# Reshaping a nanobody against a T9SS type A sorting domain

The target is a T9SS type A sorting domain-containing protein from a Rhodothermaceae bacterium, possibly just one domain of it.

Target sequence: MRGARTSIQRDPAEIPNGFTLSQNYPNPFNPQTKIEFEMKDGGFAKLKVYDVLGREVATLVDEHLAAGKYTATFNAANTLASGTYVYQLEVAGHRLSGKMMLVK

Starting nanobody (VHH): EVQLVESGGGLVQPGGSLRLSCAASGSISGVLMRAWYRQAPGKGRELVAGIWNDGDIIYADSVKGRFTISRDNAKNTLYLQMNSLRPEDTAVYYCAFLRIDPRDSDIRLYWGQGTLVTVSS

Here is the predicted structure of the unmutated complex.
Amino acid sequence: MRGARTSIQRDPAEIPNGFTLSQNYPNPFNPQTKIEFEMKDGGFAKLKVYDVLGREVATLVDEHLAAGKYTATFNAANTLASGTYVYQLEVAGHRLSGKMMLVK
Amino acid sequence: EVQLVESGGGLVQPGGSLRLSCAASGSISGVLMRAWYRQAPGKGRELVAGIWNDGDIIYADSVKGRFTISRDNAKNTLYLQMNSLRPEDTAVYYCAFLRIDPRDSDIRLYWGQGTLVTVSS
């Protein structure tokens, strides 16, 4: 959670069919974007952001979550450069990733 | 584990061309991007060109139109064709794979040893 305030919004009305990680929106973004994901089963979820040098620049989710649909908000710190970033969800043995473009 | 071996560096005059090759061996599971980086004297490493696992290709602005990244999946080889070379392209060029580490799920770069490119008259 360092460098950006994150928030997780759950939709309690829907139980997903699987584990998914959506393309961030907006993309490109400046400085804020949202990342939606779905969890068929509850478990410990970890959603991290990395730069193209493999450096972790943010942790958006690092907690136990119930099954559901979630939206995480990424707000890029002023020190991050324009460029491509990778976000990865690890949950219940699943590893899903996407890429996003910060354009200042 | 993946092993990456670069070749094709050398001394070339401004305006010249070089083709870098990177032979990959071992397991390539979890690779998100195959890329060339470079490090000029006294500077940090920077991404030059990359091919993402979805086929998307990106280039640094400074090399667009002059460099072309490509790969040959049958030979597990990544290439960088460098045309219209300039003195400011002088650097050690590294092949690297951005990869999900199966042991801890962190994303890391796995590097080759580098090949020196010198552009000088």

The site spans the target's strand residues Lys48, Tyr50, Thr84, Val86, Gln88, Arg95, Ser97 and Lys99, and its loop residues Asp51, Val52, Leu53 and Gly54. The nanobody meets it with CDR2, CDR3 and the framework residues Tyr37 and Leu47.

All structures and effects on binding here are computed, not measured. Numbering is sequential along each chain, and residues belong to the binder unless assigned to the target. Each candidate is built on the working design, the best so far.

## 1. Asp106→Trp + Ile107→Val

In CDR3, Asp106 forms a salt bridge with target Lys48 and a hydrogen bond with target Tyr50. Ile107 rests against the target's Tyr50, Val86 and Gln88.

The variant is predicted to perform worse than the starting design. Trp106 only grazes target Tyr50, and Val107 keeps that ring alone. Lost polar bonds and reduced packing probably outweigh a new contact between Leu32 and target Val86.

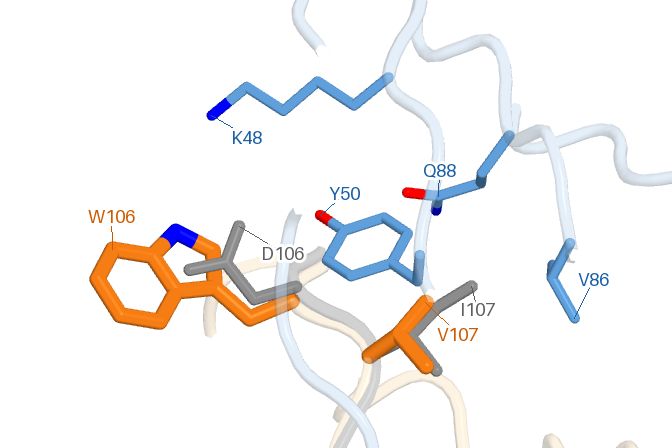
Asp106→Trp and Ile107→Val near target Lys48, Tyr50, Val86 and Gln88, with old side chains gray, new ones orange and target residues blue. The close-ups each come from a single predicted structure, whose polar contacts are dashed; the text counts only contacts that most of the models share.

## 2. Trp52→Tyr + Ile58→Phe + Leu98→Gly

Trp52 in CDR2 covers the target's Thr84, Val86 and Lys99. Nearby Ile58 brushes target Thr84, while Leu98 in CDR3 lightly touches the target's Val52, Gly54 and Val86.

With these changes, the modelled hold is far weaker, and no reliable pose emerges. Losing tryptophan's broad ring is a plausible cause, though not an isolated one.

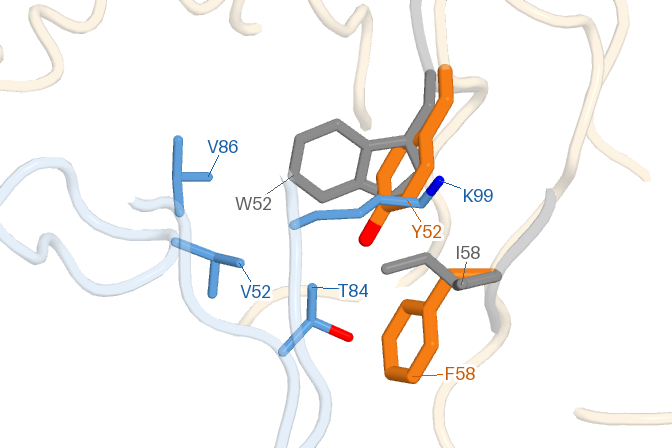
Trp52→Tyr and Ile58→Phe laid onto the earlier pose, beside target Val52, Thr84, Val86 and Lys99.

## 3. Asp101→Ser + Leu109→Val

Both positions lie in CDR3. Asp101 has no steady partner, and Leu109 leans on target Leu53.

This pair outperforms the working design in the prediction and is carried forward. Ser101 skims target Arg95, although Pro102 loses its backbone hydrogen bond to that residue. Val109 still meets target Leu53, now joined by framework Trp111, so the shorter side chain may let that leucine settle against more of the binder.

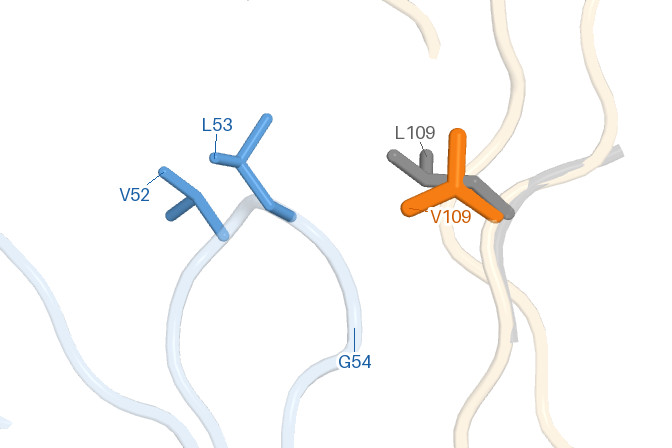
Leu109→Val beside target Val52, Leu53 and Gly54.

## 4. Trp52→Val + Asp104→Arg

Trp52 now also touches target Val52, alongside the target's Thr84, Val86 and Lys99. Asp104 in CDR3 has only marginal contact with target Glu90.

Against the target, this variant is expected to perform far worse, and its placement is uncertain. Valine is probably too small to cover tryptophan's patch, though the charge reversal could also contribute.

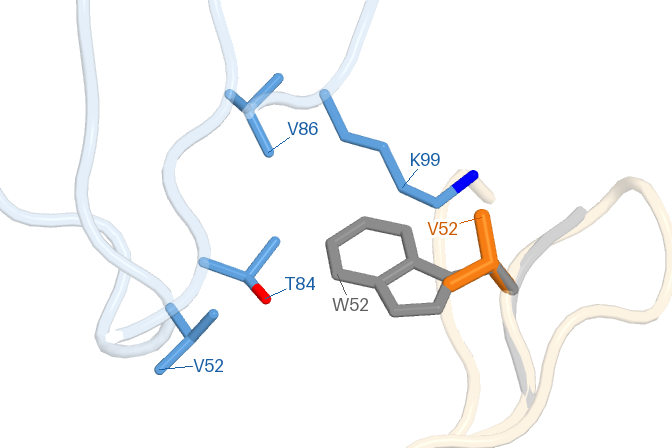
Trp52→Val laid onto the earlier pose, beside target Val52, Thr84, Val86 and Lys99.

## 5. Ile100→Leu + Ser101→Gly

Ile100 in CDR3 sits against target Gln88, and Ser101 skims target Arg95.

The binder is predicted to hold less firmly. Leu100 shifts to target Arg95, which also hydrogen-bonds to the Gly101 backbone. Ser105 loses its contacts with that arginine and gains a backbone bond to target Tyr50. The loop seems to trade partners unprofitably.

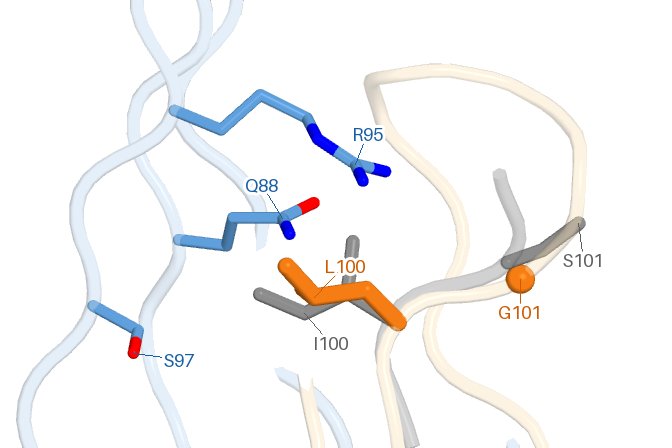
Ile100→Leu and Ser101→Gly near target Gln88, Arg95 and Ser97.

## 6. Ser105→Thr + Val109→Trp

Ser105 in CDR3 bonds to target Gln88 through its backbone, and both hydrogen-bonds to and lies against the target's Glu90 and Arg95. Val109 contacts target Leu53.

The set falls far below the working design in the calculation, with no dependable pose. Both changes add bulk at existing contacts, so crowding is a reasonable guess.

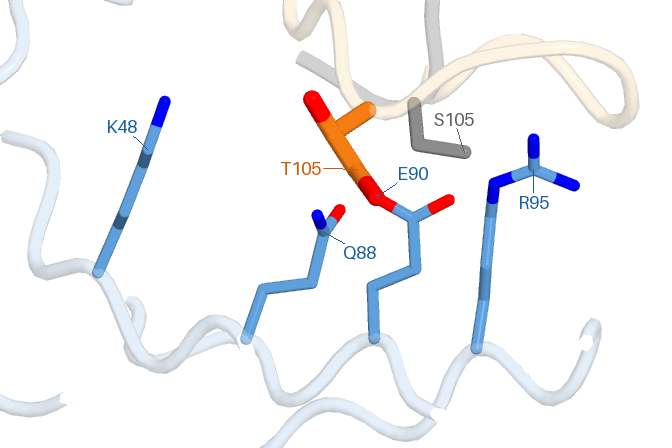
Ser105→Thr near target Lys48, Gln88, Glu90 and Arg95.

## 7. Ile100→Thr + Ser105→Gly + Asp106→Asn

Ile100 lies against target Gln88, Ser105 engages the target's Gln88, Glu90 and Arg95, and Asp106 pairs with the target's Lys48 and Tyr50.

The variant is predicted to perform better and becomes the working design. Thr100 hydrogen-bonds to target Gln88, and Gly105 keeps only the backbone bond to it. Asn106 hydrogen-bonds to the target's Lys48 and Tyr50. Threonine's hydroxyl plausibly suits the glutamine amide, but the credit belongs to the set.

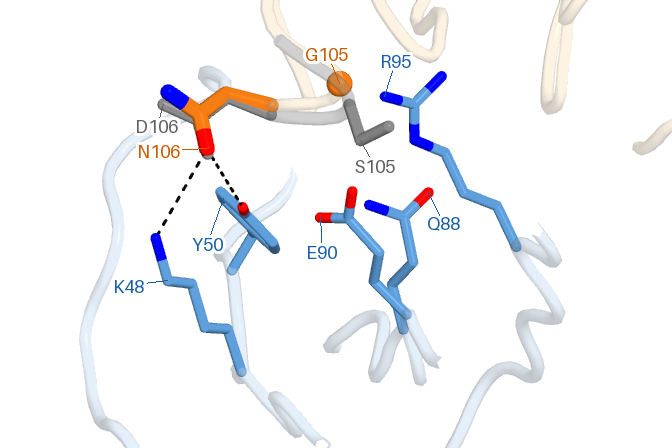
Ser105→Gly and Asp106→Asn near target Lys48, Tyr50, Gln88, Glu90 and Arg95.

## 8. Ile107→Lys + Val109→Arg

Ile107 fits against the target's Tyr50, Val86 and Gln88, and Val109 against target Leu53.

With both changes, the computed hold is much weaker and the pose unresolved. Long, charged side chains are probably costly to bury on these largely nonpolar surfaces.

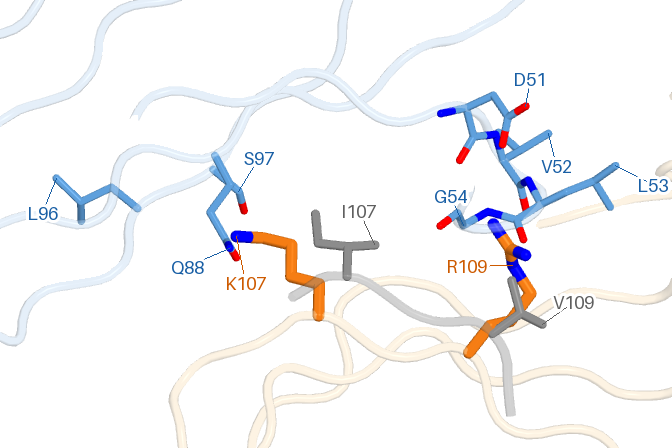
Ile107→Lys and Val109→Arg laid onto the earlier pose, near target residues Asp51 to Gly54, Gln88, Leu96 and Ser97.

## 9. Leu32→Pro + Leu98→Ile + Arg108→Tyr

All make only glancing contact: Leu32 in CDR1 with the target's Val86 and Ser97, Leu98 with the target's Asp51, Val52, Gly54 and Val86, and Arg108 in CDR3 with target Gly54.

This set is modelled as far inferior to the working design, without a trustworthy pose. Such light contacts do not explain the drop, although proline could distort CDR1.

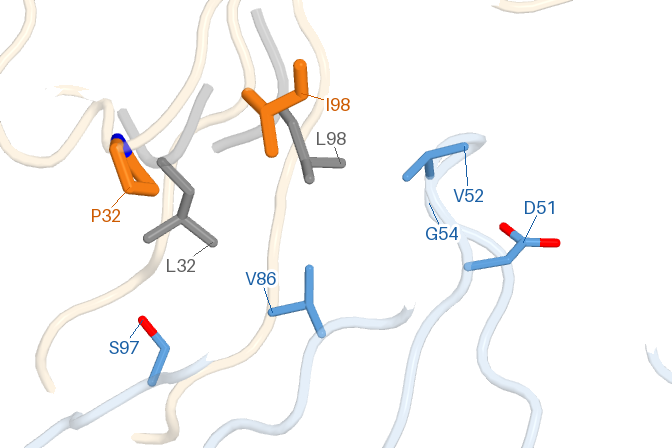
Leu32→Pro and Leu98→Ile laid onto the earlier pose, near target Asp51, Val52, Gly54, Val86 and Ser97.

## 10. Ile58→Thr + Ile107→Ser

Ile58 brushes target Thr84, while Ile107 bridges the target's Tyr50, Val86 and Gln88.

Predicted performance is far worse, and the binder cannot be placed with confidence. Small, polar serine likely leaves isoleucine's space unfilled.

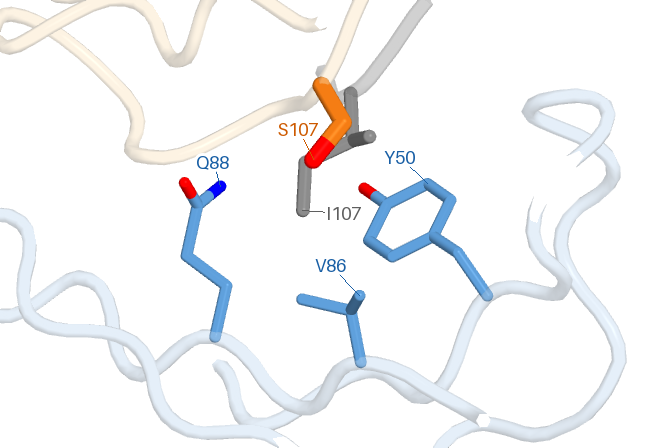
Ile107→Ser laid onto the earlier pose, beside target Tyr50, Val86 and Gln88.

## 11. Leu32→Asn + Arg34→Lys + Arg99→Lys

Leu32 grazes the target's Val86 and Ser97. Neither Arg34 in CDR1 nor Arg99 in CDR3 touches the target steadily.

The binder is expected to hold far less firmly. Asn32 gains a hydrogen bond to target Ser97, and the lysines find no steady partner. These contacts leave the loss unexplained; the original residues may support the loops' shape.

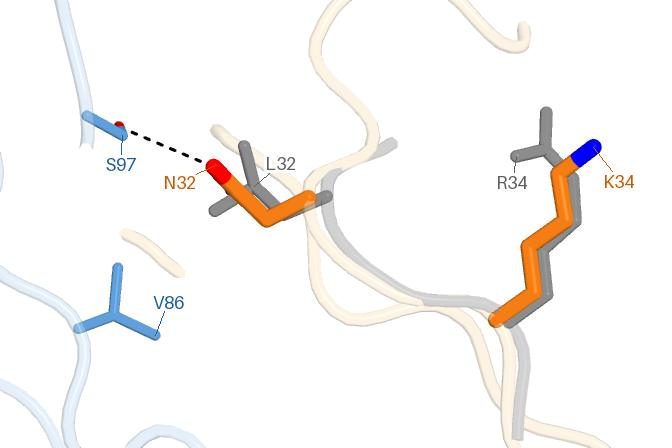
Leu32→Asn and Arg34→Lys with target Val86 and Ser97.

## 12. Thr100→Leu + Asn106→Ile

Thr100 hydrogen-bonds to target Gln88, and Asn106 to the target's Lys48 and Tyr50.

The pair underperforms the working design in the prediction. Leu100 rests on target Gln88, and Ile106 scarcely reaches target Tyr50. Gly105 loses its backbone bond to target Gln88, while Pro102 regains one to target Arg95. Hydrocarbon side chains cannot hydrogen-bond, which probably makes them poorer partners for this polar region.

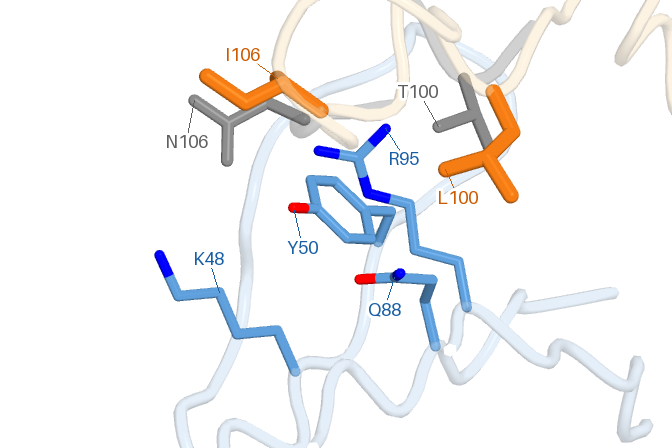
Thr100→Leu and Asn106→Ile near target Lys48, Tyr50, Gln88 and Arg95.

## 13. Leu98→Arg + Ile107→Leu

Leu98 lightly touches the target's Asp51, Val52, Gly54 and Val86. Ile107 nestles against the target's Tyr50, Val86 and Gln88.

This variant is computed to perform far worse, with no convincing pose. Arginine may be hard to accommodate beside the target's valines, or leucine's different branching may spoil the fit.

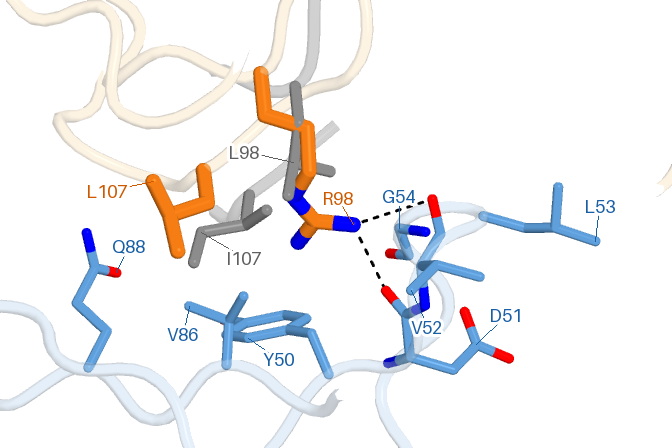
Leu98→Arg and Ile107→Leu near target residues Tyr50 to Gly54, Val86 and Gln88.

## 14. Trp52→Met + Asn106→Asp + Val109→Tyr

Trp52 spans the target's Val52, Thr84, Val86 and Lys99. Asn106 bonds to the target's Lys48 and Tyr50, and Val109 meets target Leu53.

The predicted grip is far weaker, and no credible pose appears. Aspartate worked at 106 earlier, so suspicion falls mainly on the lost ring at 52 and the added bulk at 109.

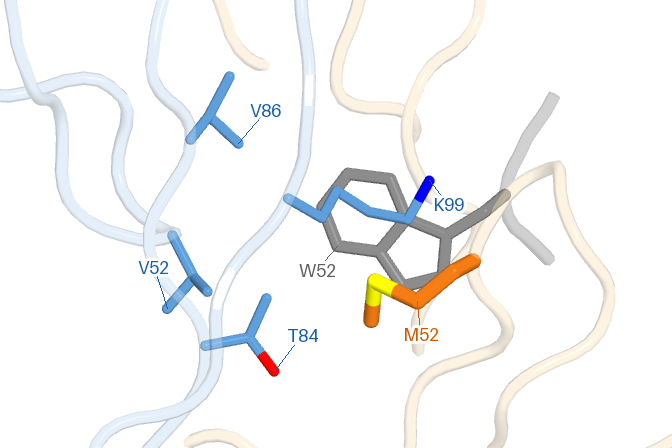
Trp52→Met beside target Val52, Thr84, Val86 and Lys99.

## 15. Asp56→Tyr + Ile107→Met

Asp56 in CDR2 lies along target Lys99 and forms a salt bridge with it. Ile107 contacts the target's Tyr50, Val86 and Gln88.

The set trails the working design by a wide predicted margin. Tyr56 touches the lysine without pairing with its charge, and Met107 retains only target Tyr50. Trp52 also loses target Val52, and Gly105 its bond to target Gln88, suggesting that both loops loosen.

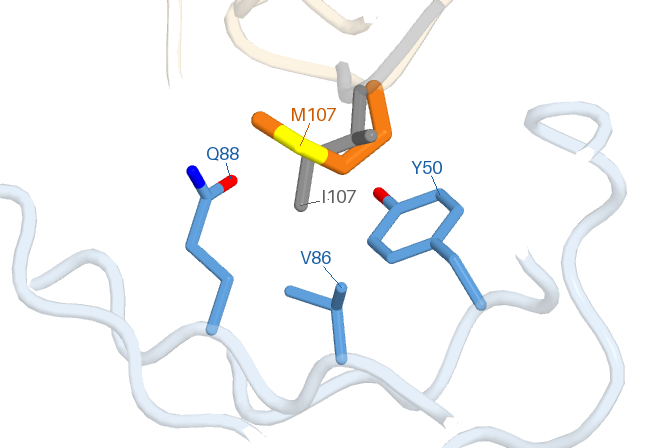
Ile107→Met beside target Tyr50, Val86 and Gln88.

## 16. Leu32→Phe + Val109→Ile

Leu32 brushes the target's Val86 and Ser97, and Val109 rests on target Leu53.

Modelled performance is far worse, and the pose is uncertain. Since the starting leucine fitted at 109, isoleucine's size alone is an unlikely cause. Its shape, or the ring at 32, may interfere.

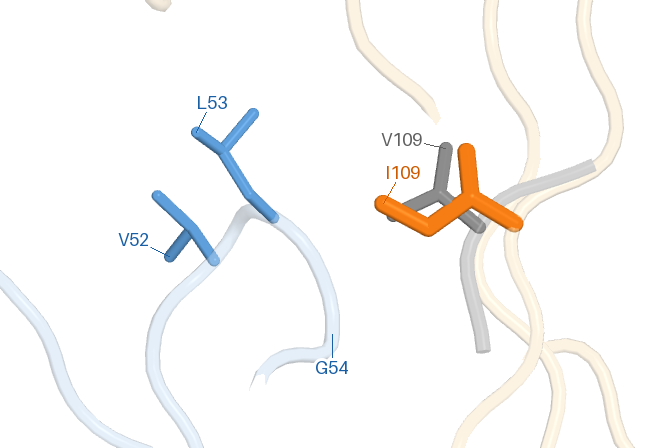
Val109→Ile beside target Val52, Leu53 and Gly54.

## 17. Ile58→Glu + Arg103→Tyr

Ile58 only just reaches target Thr84, and Arg103 in CDR3 has no steady partner.

With this pair, the binder is predicted to hold more firmly, and both changes are kept. Glu58 hydrogen-bonds to target Thr84, while Tyr103 makes no lasting contact. Leu32 settles onto target Val86 and Leu98 onto target Val52, though Asn106 loses its bond to target Lys48. A carboxylate suits threonine's hydroxyl, but an indirect contribution from Tyr103 remains possible.

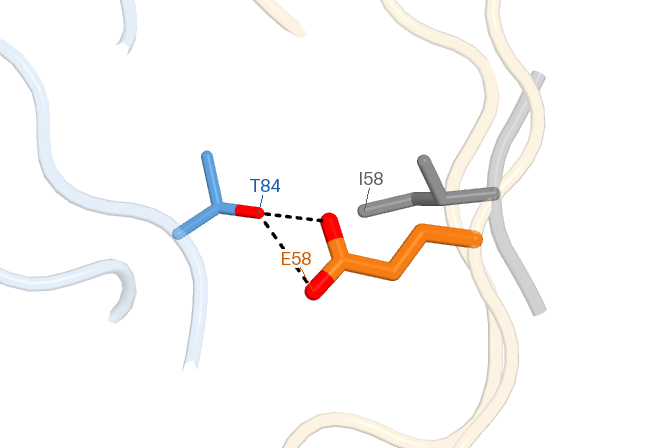
Ile58→Glu beside target Thr84.

## The final design

The best design carries Ile58→Glu + Ile100→Thr + Asp101→Ser + Arg103→Tyr + Ser105→Gly + Asp106→Asn + Leu109→Val. It is predicted to bind far better than the start, with a confidently modelled interface.

Final sequence: EVQLVESGGGLVQPGGSLRLSCAASGSISGVLMRAWYRQAPGKGRELVAGIWNDGDIEYADSVKGRFTISRDNAKNTLYLQMNSLRPEDTAVYYCAFLRTSPYDGNIRVYWGQGTLVTVSS

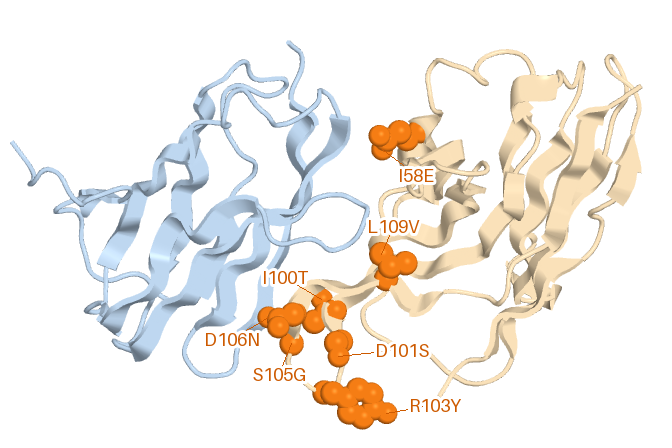
The final complex, with the target pale blue, the binder pale orange and side chains that differ from the start as orange spheres.

## What this target wants

The predictions favor a closely fitted nonpolar center: broad Trp52 across the target's Val52, Thr84, Val86 and Lys99, and branched Ile107 against the target's Tyr50, Val86 and Gln88. Every candidate replacing either loses ground, although always with other changes present. Leu32, Met33, Leu47 and Leu98 add packing around the target's valines. Compact Val109 joins Tyr37 and Trp111 at target Leu53, and Tyr37 also bonds to the backbone of target Val52.

Around that center, they favor matched polar groups: acidic Asp54 and Asp56 for target Lys99, Glu58 for target Thr84, Thr100 and the Gly105 backbone for target Gln88, and Asn106 for target Tyr50.

They disfavor sets that shrink or reshape 52 or 107, put charge or large rings at 109, make 100 and 106 both nonpolar, or remove the acid at 56. Even the lightly touching leucines at 32 and 98 appear best left alone.